The target is glucosamine 6-phosphate N-acetyltransferase 1 from Dictyostelium discoideum. The site combines its N-terminal loop, a patch of strands and parts of two helices, and a helical minibinder of 65 residues meets it mainly through its own first helix.

Target sequence: MSSIVDDGISFRPLDIDDFDKGYSECLQQLTEAKFTKEQFIERFNQIKKQSDTYFLIVAVDVKLNKIIACGSLFVEKKFIRNCGKCGHIEDIVVNNNYRGKNLGLRIIEQLKCIGSQAGCYKIILDCSEANVKFYEKCKFERKGVQMSIYLPTPPKL

Starting binder: SREKMQDKLKWMIIKLPSMKNLAKKMLKKAKKSGSKKDMADYKKMNAETKKFEKAYKALKAKYNQ

Co-folded model of the target and the binder:
Amino acid sequence: MSSIVDDGISFRPLDIDDFDKGYSECLQQLTEAKFTKEQFIERFNQIKKQSDTYFLIVAVDVKLNKIIACGSLFVEKKFIRNCGKCGHIEDIVVNNNYRGKNLGLRIIEQLKCIGSQAGCYKIILDCSEANVKFYEKCKFERKGVQMSIYLPTPPKL
Amino acid sequence: SREKMQDKLKWMIIKLPSMKNLAKKMLKKAKKSGSKKDMADYKKMNAETKKFEKAYKALKAKYNQ
């Protein structure tokens, strides 16, 4: 199946060969994402076993064959809303050298489409205050605050 | 196989928005240029997009049986 190229960029699912196309390097712009090729393959296969739940997408610079943006959606199955589904957008990253190509908006449009086609009754995300206006342009509404607790590594005995 | 069908559906749902966005850009270009060639290019892309979306919906319905 041929991909669609728009402004030199093509979107597709994450592939098992994408470690060699700069996937880890792209993610490192967001947070700590150092892993070996072997760790990538193991996690990729774990995620592929749940491919109705996890949707990992990449944007590729087709000339360089390099990953320059990524994002993910996971589909939470629930009993509420008559066995409904809630989509969760996570890990949006755009390579700093590709600013001005609207890649953030394009990734969100892709993930919204995926969530809609999966039958999600809503799609949610968390973001910093600095990014609220961006996501409002993407038609998201501010609803609440994130609460988090960081768990320690279990003690060894 | 069911796994092959799922992989194809995943590819198709990512490709479909890209096709729709490209068709929109081609229409805008055709309206700006007034070119018969640009309008024909848009019409071809739009028809391919509609055919692709129909194929996606059919495969998804089969997968969900």

All structures and effects on binding described here are computed, and none has been measured. Each mutant is made from the reference, the best design so far, and compared with it. The starting binder is the first reference.

## Threonine at 14

Binder Ile14 lies against the target's Phe11, Arg12, Pro13 and Ile57, and its backbone hydrogen bonds to target Gln110. What does Ile14 to Thr do?

The mutant outperforms the start in silico and becomes the reference. Threonine keeps the contacts with Arg12, Pro13 and Gln110, gives up Ile57, and hydrogen bonds to the backbone of Phe11. Either its smaller size or its hydroxyl could account for the gain.

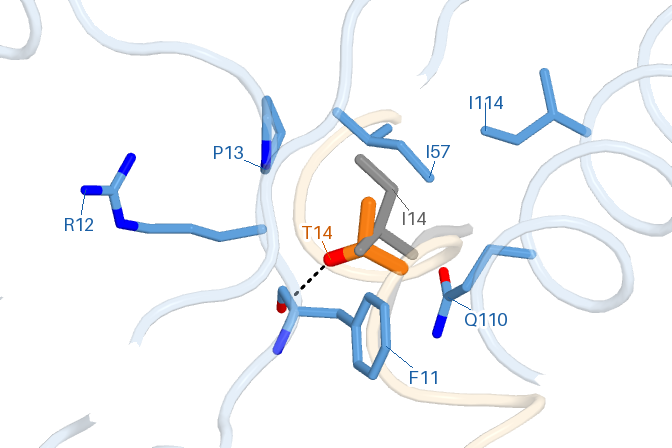
Ile14 to Thr, with the old side chain in gray, the new one in orange, and target residues including Phe11, Pro13 and Ile57 in blue. In every panel, a dashed line is a polar contact in that particular model; only those that persist from model to model count as bonds in the text.

## Alanine at 17

One helical turn along, binder Pro17 rests on the target's Gln110 and Cys113. How does Pro17 to Ala fare?

The modelled interface improves, and Ala17 is carried forward. Alanine touches the same two residues, so the benefit may come from removing a proline ring that suits the middle of a helix poorly. Binder Thr14 loses its hydrogen bond to target Phe11, which suggests that bond is dispensable.

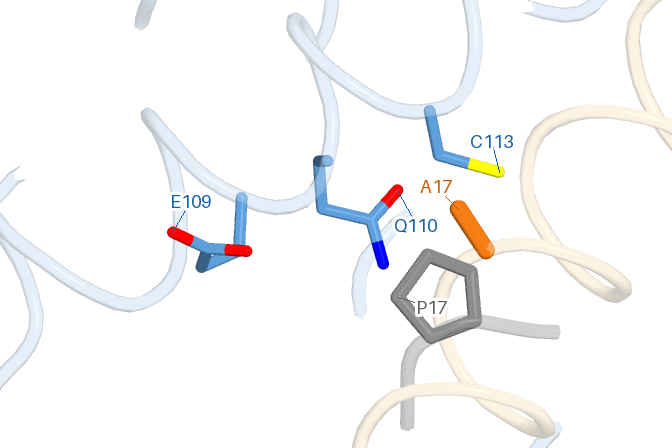
Pro17 to Ala, beside target Glu109, Gln110 and Cys113.

## Positions 15, 18 and 52

Binder Lys15 touches target Met1 and Ile4 and hydrogen bonds to Ser2. Binder Ser18 touches target Ile4 and hydrogen bonds to Gln110, while Phe52, on the binder's second helix, grazes Met1. What follows from Lys15 to Ser, Ser18 to Glu and Phe52 to Met together?

By the model, this mutant is far less likely to bind, and it is set aside. It cannot be placed reliably on the target, so there are no new contacts to show which mutation is responsible.

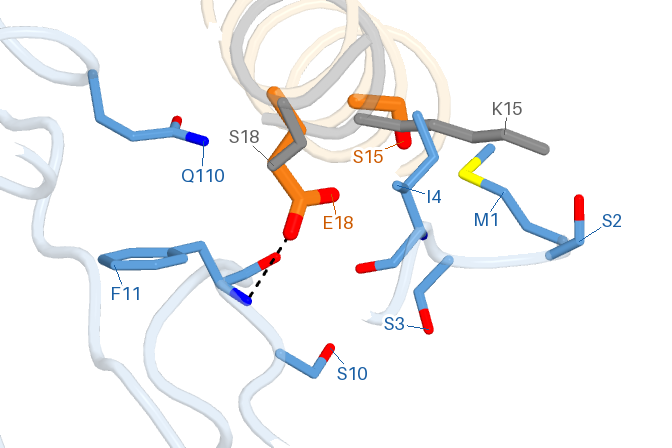
Ser18 to Glu and Lys15 to Ser, with target Met1, Ser2, Ile4, Phe11 and Gln110.

## Leucine at 21

Binder Asn21 only brushes Arg106, Glu109 and Gln110 on a target helix. Does Asn21 to Leu make a difference?

The prediction hardly moves, and the reference keeps asparagine. Leucine settles against Arg106 and Glu109, but these charged side chains probably offer a hydrophobic residue little reward.

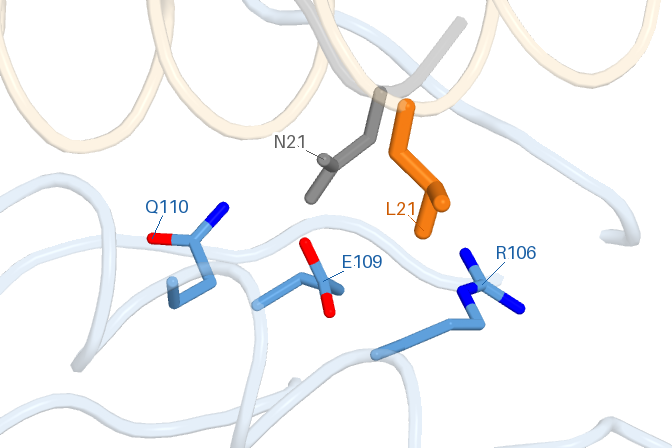
Asn21 to Leu, facing target Arg106, Glu109 and Gln110.

## Arginine at 24

Binder Lys24 is just within reach of the target's Glu109. What comes of Lys24 to Arg?

The mutant is about level with the reference in silico and is not kept. Arginine does form a salt bridge with Glu109, though at the rim of an interface, competition from water may leave such a pair worth little.

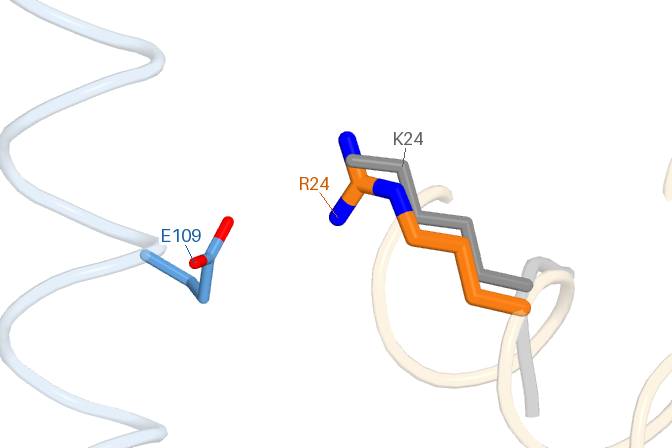
Lys24 to Arg, near target Glu109.

## Positions 14, 21 and 56

Binder Thr14 sits on target Phe11, Arg12 and Pro13, binder Asn21 skims the helix around target Glu109, and Tyr56, on the binder's second helix, leans on target Gln117. What happens with Thr14 to Val, Asn21 to Leu and Tyr56 to Trp?

The combination is expected to help, and all three mutations enter the reference. Val14 keeps threonine's partners and adds target Ile57, Leu21 lies on Glu109 and Gln110, and Trp56 stays on Gln117. Valine is shaped like threonine but wholly nonpolar, which plausibly suits the strand patch. Leu21 made little difference alone, but no single mutation can be given the credit.

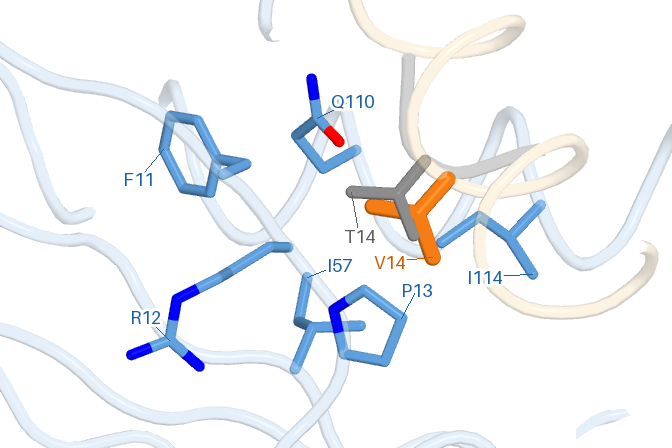
Thr14 to Val, among target Phe11, Arg12, Pro13, Ile57, Gln110 and Ile114.

## Glutamate at 15

Binder Lys15 runs along the target's Met1, Ser2 and Ile4, hydrogen bonding to Ser2. How does the model respond to the charge reversal of Lys15 to Glu?

Predicted binding stays much the same, and lysine remains. Glutamate touches target Ser3 and Ile4 and hydrogen bonds to the backbone of Ile4. The target's N-terminal loop seems adaptable enough to accommodate either charge.

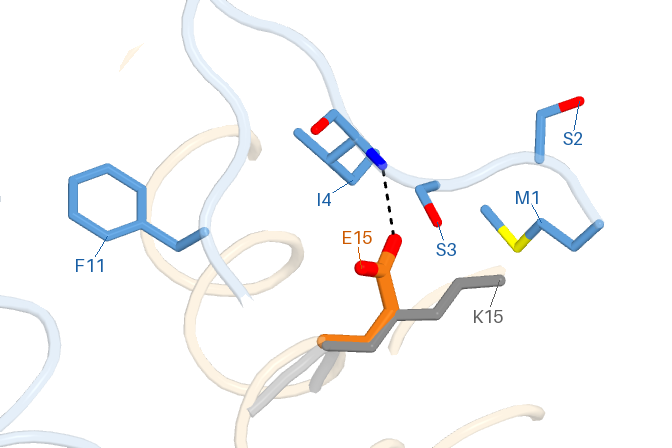
Lys15 to Glu, alongside target Met1, Ser2, Ser3 and Ile4.

## Glutamine at 3

Binder Glu3 lies against target Lys48 and forms a salt bridge with it. What is the effect of Glu3 to Gln?

The modelled interface holds steady, and the reference is unchanged. Glutamine still touches Lys48 without the salt bridge, so that charge pair appears to contribute little.

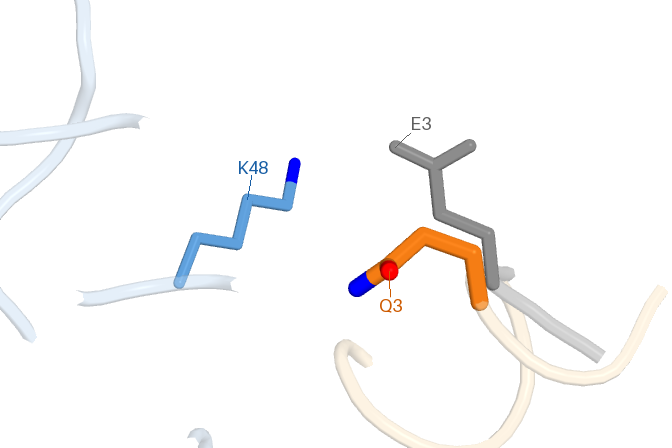
Glu3 to Gln, next to target Lys48.

## Glutamate at 18

Binder Ser18 sits between the target's Ile4, which it touches, and Gln110, to which it hydrogen bonds. What does Ser18 to Glu do alone?

The modelled interface deteriorates sharply, so serine stays. Glutamate keeps Ile4 and reaches target Phe11, bonding to its backbone, but the bond to Gln110 is gone and binder Val14 loses contact with Phe11 and Ile57. The longer, charged side chain probably pushes the helix off the strand patch. This mutation could be enough to explain the earlier triple mutant that contained it.

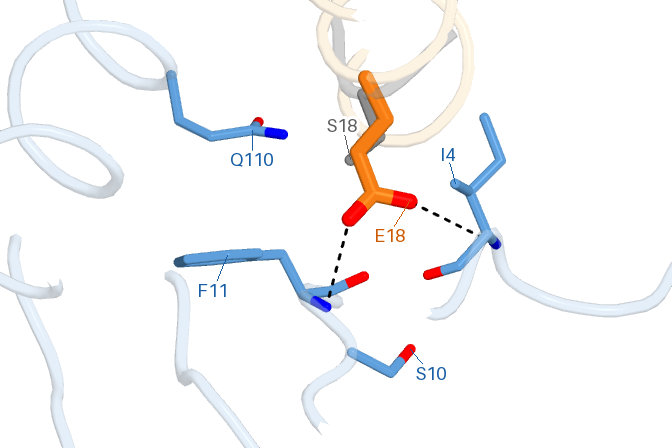
Ser18 to Glu, with target Ile4, Ser10, Phe11 and Gln110.

## Positions 12, 17 and 20

Binder Met12 touches target Met1. Binder Ala17 and Lys20 both meet target Cys113, and the lysine also hydrogen bonds to target Gln117. Where do Met12 to Tyr, Ala17 to Leu and Lys20 to Ser lead?

The mutant underperforms by a wide margin in silico and is dropped. Tyr12 stays on Met1, Leu17 meets target Glu109 and Gln110 in place of Cys113, and Ser20 finds no lasting partner. Crowding at 17 and the loss of the lysine's contacts are both plausible causes.

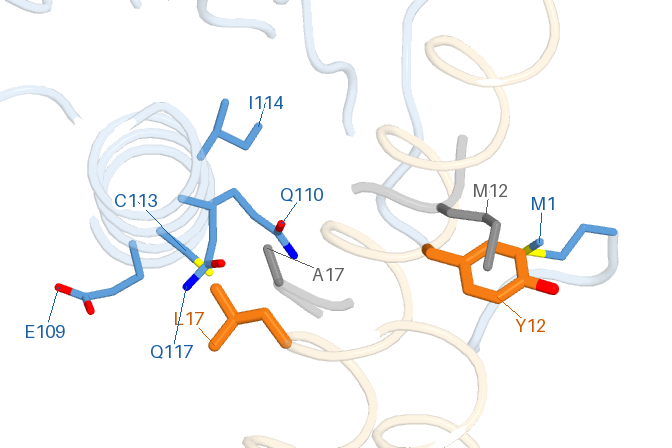
Ala17 to Leu and Met12 to Tyr, with target Met1, Glu109, Gln110 and Cys113.

## Isoleucine at 14

Binder Val14 nestles against the target's Phe11, Arg12, Pro13 and Ile57. Val14 to Ile adds one carbon and restores the starting residue. How does it compare?

It is expected to hurt greatly, and valine is retained. Isoleucine picks up target Ile114 but loses Phe11, and farther away, binder Glu3 and Gln6 lose packing against target Lys48 and Ser51. Both threonine and valine are predicted to do better than isoleucine, which suggests a tight limit on size here.

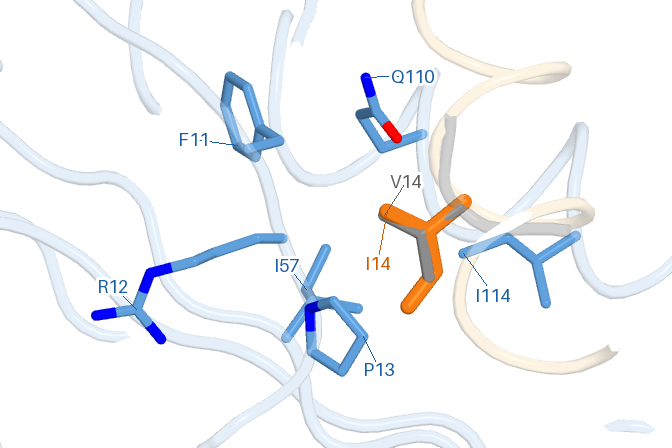
Val14 to Ile, surrounded by target Phe11, Arg12, Pro13, Ile57 and Ile114.

## Valine at 17

Binder Ala17 presents its methyl group to target Cys113. What happens on changing Ala17 to Val?

The mutant is about as likely to bind, by the model, and alanine stays. Valine touches target Glu109 and Gln110 as well as Cys113, while binder Lys10 loses target Pro13 and binder Ile13 loses target Phe55. There seems to be room for a little more bulk, with local gains perhaps offset elsewhere.

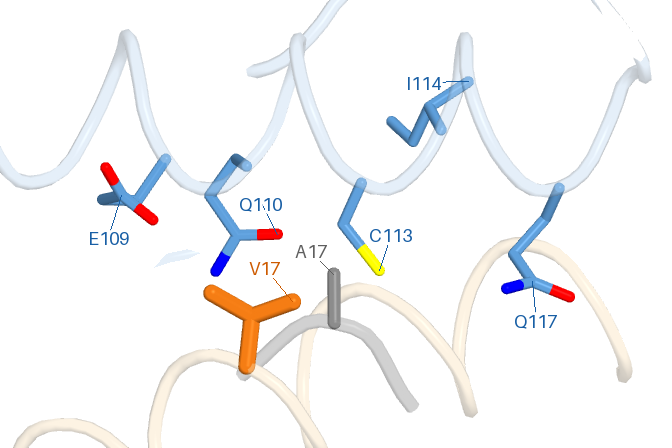
Ala17 to Val, opposite target Glu109, Gln110 and Cys113.

## Positions 16, 17 and 21

Binder Leu16, Ala17 and Leu21 line one target helix, touching Gln117, Cys113, and the pair Glu109 and Gln110, respectively. How do Leu16 to Ile, Ala17 to Gln and Leu21 to Ile fare together?

They underperform severely in silico, and none is kept. The model finds no dependable arrangement of the complex, so contacts cannot explain the result. Glutamine may be too long for position 17, though the two isoleucines, which favor a helix less than leucine does, could also contribute.

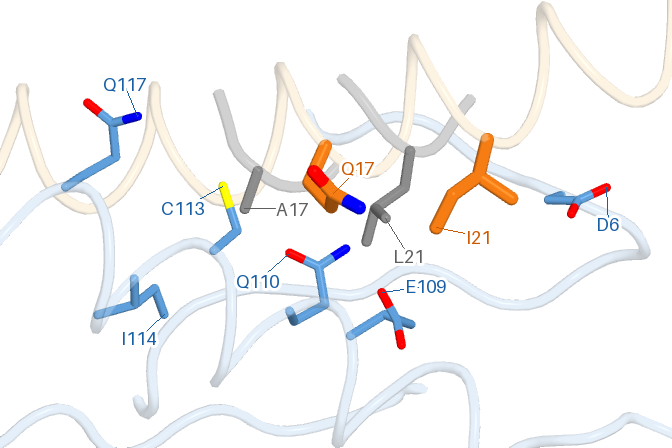
Ala17 to Gln and Leu21 to Ile, with target Glu109, Gln110, Cys113 and Gln117.

## Arginine at 3

Binder Glu3 pairs with the positive charge of target Lys48. What does Glu3 to Arg bring?

It is expected neither to help nor to hurt appreciably, and it is not adopted. Arginine makes no persistent contact with the target. So near the end of the helix, it can presumably turn toward solvent and avoid the like charge.

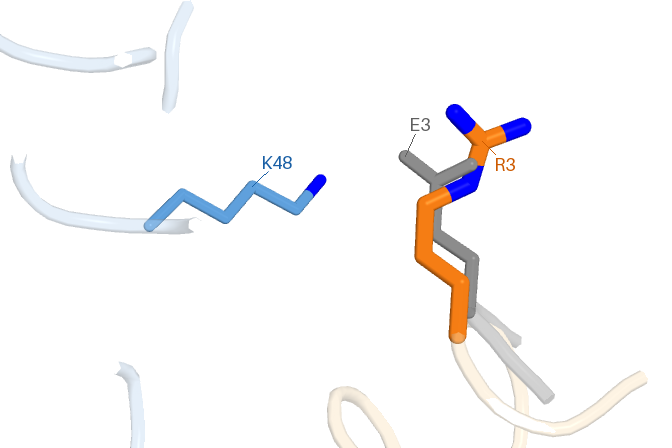
Glu3 to Arg, shown with target Lys48.

## Positions 6, 10 and 15

Binder Gln6 hydrogen bonds to target Ser51. Binder Lys10 touches target Pro13 and Ser51 and bonds to the backbone of Tyr54, while binder Lys15 holds the target's N-terminal loop. What results from Gln6 to Arg, Lys10 to Ser and Lys15 to Glu?

The mutant roughly matches the reference in silico and does not replace it. Arg6 hydrogen bonds to target Ser51 and the backbones of Lys48 and Lys49, Ser10 to the backbones of target Ser51 and Asp52, and Glu15 to target Ser3. Binder Glu3 and Asp7 lose their salt bridges to Lys48, so one polar network appears to stand in for another.

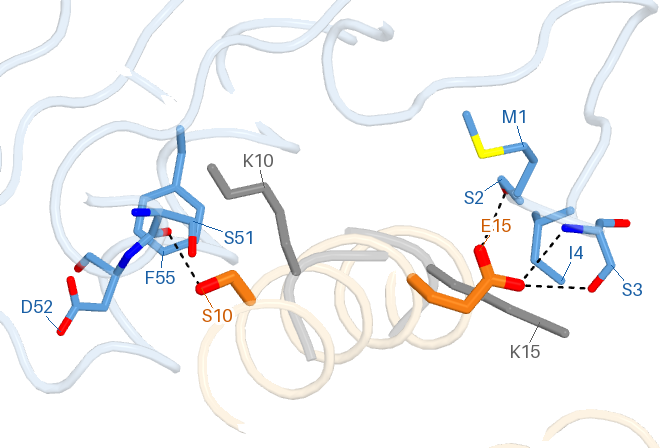
Lys10 to Ser and Lys15 to Glu, with target Ser3, Ser51, Asp52 and Phe55.

## Positions 11, 15 and 18

Binder Trp11 covers target Met1, Arg12 and Pro13, binder Lys15 bonds to target Ser2, and binder Ser18 spans target Ile4 and Gln110. What is the effect of Trp11 to His, Lys15 to Glu and Ser18 to Gln?

Binding becomes much less likely, by the model, and the reference stands. His11 keeps only Pro13, and Glu15 touches only Met1. Gln18 loses Gln110 and bonds to the backbone of target Phe11, just as glutamate did. The parallel suggests that length at 18 matters even without charge, although the histidine may share the blame.

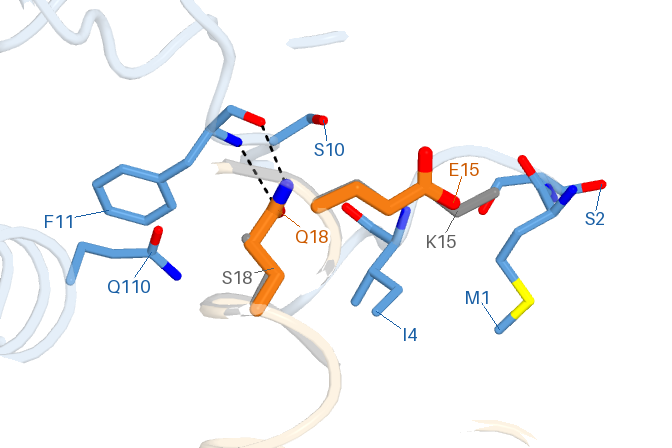
Ser18 to Gln and Lys15 to Glu, near target Met1, Ile4, Phe11 and Gln110.

## Positions 10, 11 and 15

Binder Lys10 and Trp11 both touch target Pro13, and binder Trp11 and Lys15 both touch target Met1. How does the design take Lys10 to Ser, Trp11 to Asp and Lys15 to Glu?

The modelled interface is about as good as before, and the mutations are not carried forward. Ser10 meets target Ser51 and Phe55, Asp11 forms a salt bridge with target Lys48, and Glu15 hydrogen bonds to target Ser2 and Ser3. Tryptophan is replaceable in this setting, which adds to the suspicion on Gln18 in the previous mutant.

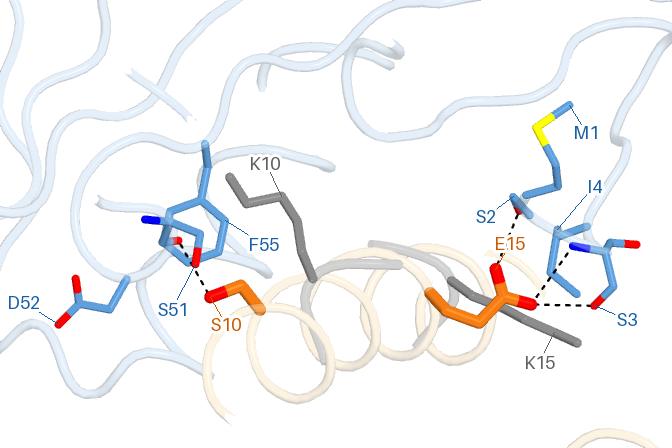
Lys10 to Ser and Lys15 to Glu, beside target Ser2, Ser3, Ser51 and Phe55.

## Asparagine at 3

Binder Glu3 reaches across to target Lys48. Does the shorter, neutral side chain from Glu3 to Asn matter?

Predicted binding is essentially unchanged, and glutamate stays. Asparagine has no stable partner on the target, a further sign that this position bears little load.

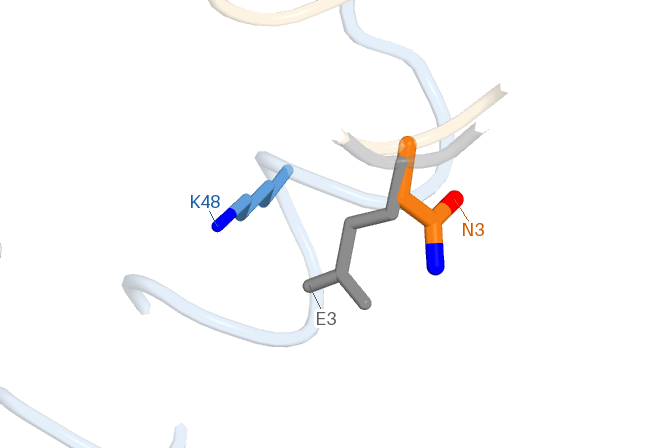
Glu3 to Asn, shown with target Lys48.

## Positions 3, 8 and 16

Binder Glu3, Lys8 and Leu16 touch the target's Lys48, Met1 and Gln117, respectively. What follows from Glu3 to Ile, Lys8 to Arg and Leu16 to Phe?

The mutant underperforms in silico and is set aside. Ile3 and Arg8 make only glancing contact with the old partners, Phe16 lies on target Cys113 instead of Gln117, and binder Ile13 loses target Phe55. Since position 3 has tolerated other changes, the bulky ring at 16 is a reasonable suspect, but it has not been tested alone.

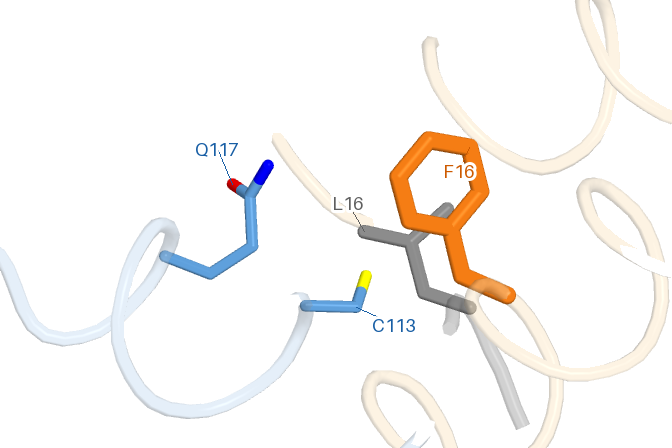
Leu16 to Phe, by target Cys113 and Gln117.

## The best design

The best design is the reference established by Thr14 to Val, Asn21 to Leu and Tyr56 to Trp. It far outperforms the start in silico, and its interface is predicted with confidence. Its net mutations are Ile14 to Val, Pro17 to Ala, Asn21 to Leu and Tyr56 to Trp.

Final binder: SREKMQDKLKWMIVKLASMKLLAKKMLKKAKKSGSKKDMADYKKMNAETKKFEKAWKALKAKYNQ

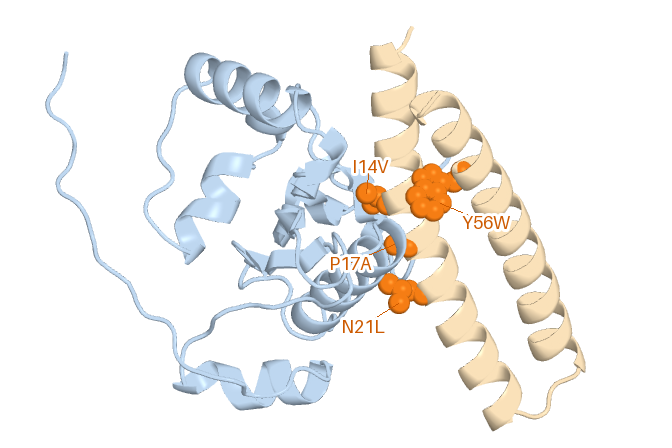
The final complex, with the target in pale blue, the binder in pale orange, and the side chains that differ from the start as orange spheres.

## What this target wants

The predictions favor a helix with small side chains at binder positions 14, 17 and 18, which appear to carry the interface. Position 14 prefers a compact branched residue, valine in the best design, against target Phe11, Arg12, Pro13 and Ile57, and even isoleucine seems too large. Position 17, facing target Cys113, favors alanine over proline and tolerates valine. Position 18 favors serine, between target Ile4 and Gln110.

Around this core, the favored design has binder Leu21 on target Glu109 and Gln110, binder Lys20 on target Cys113 and Gln117, and binder Leu16 and Trp56 on Gln117, though their separate benefits are unproven. Binder positions 3, 6, 10, 11, 15 and 24 accept other polar or charged residues, some tested only in combination, and making or breaking a peripheral salt bridge does little to predicted binding.

What the predictions chiefly disfavor is bulk in the core: isoleucine at 14 and glutamate at 18, and, less certainly because they came with other mutations, glutamine at 18 and leucine or glutamine at 17.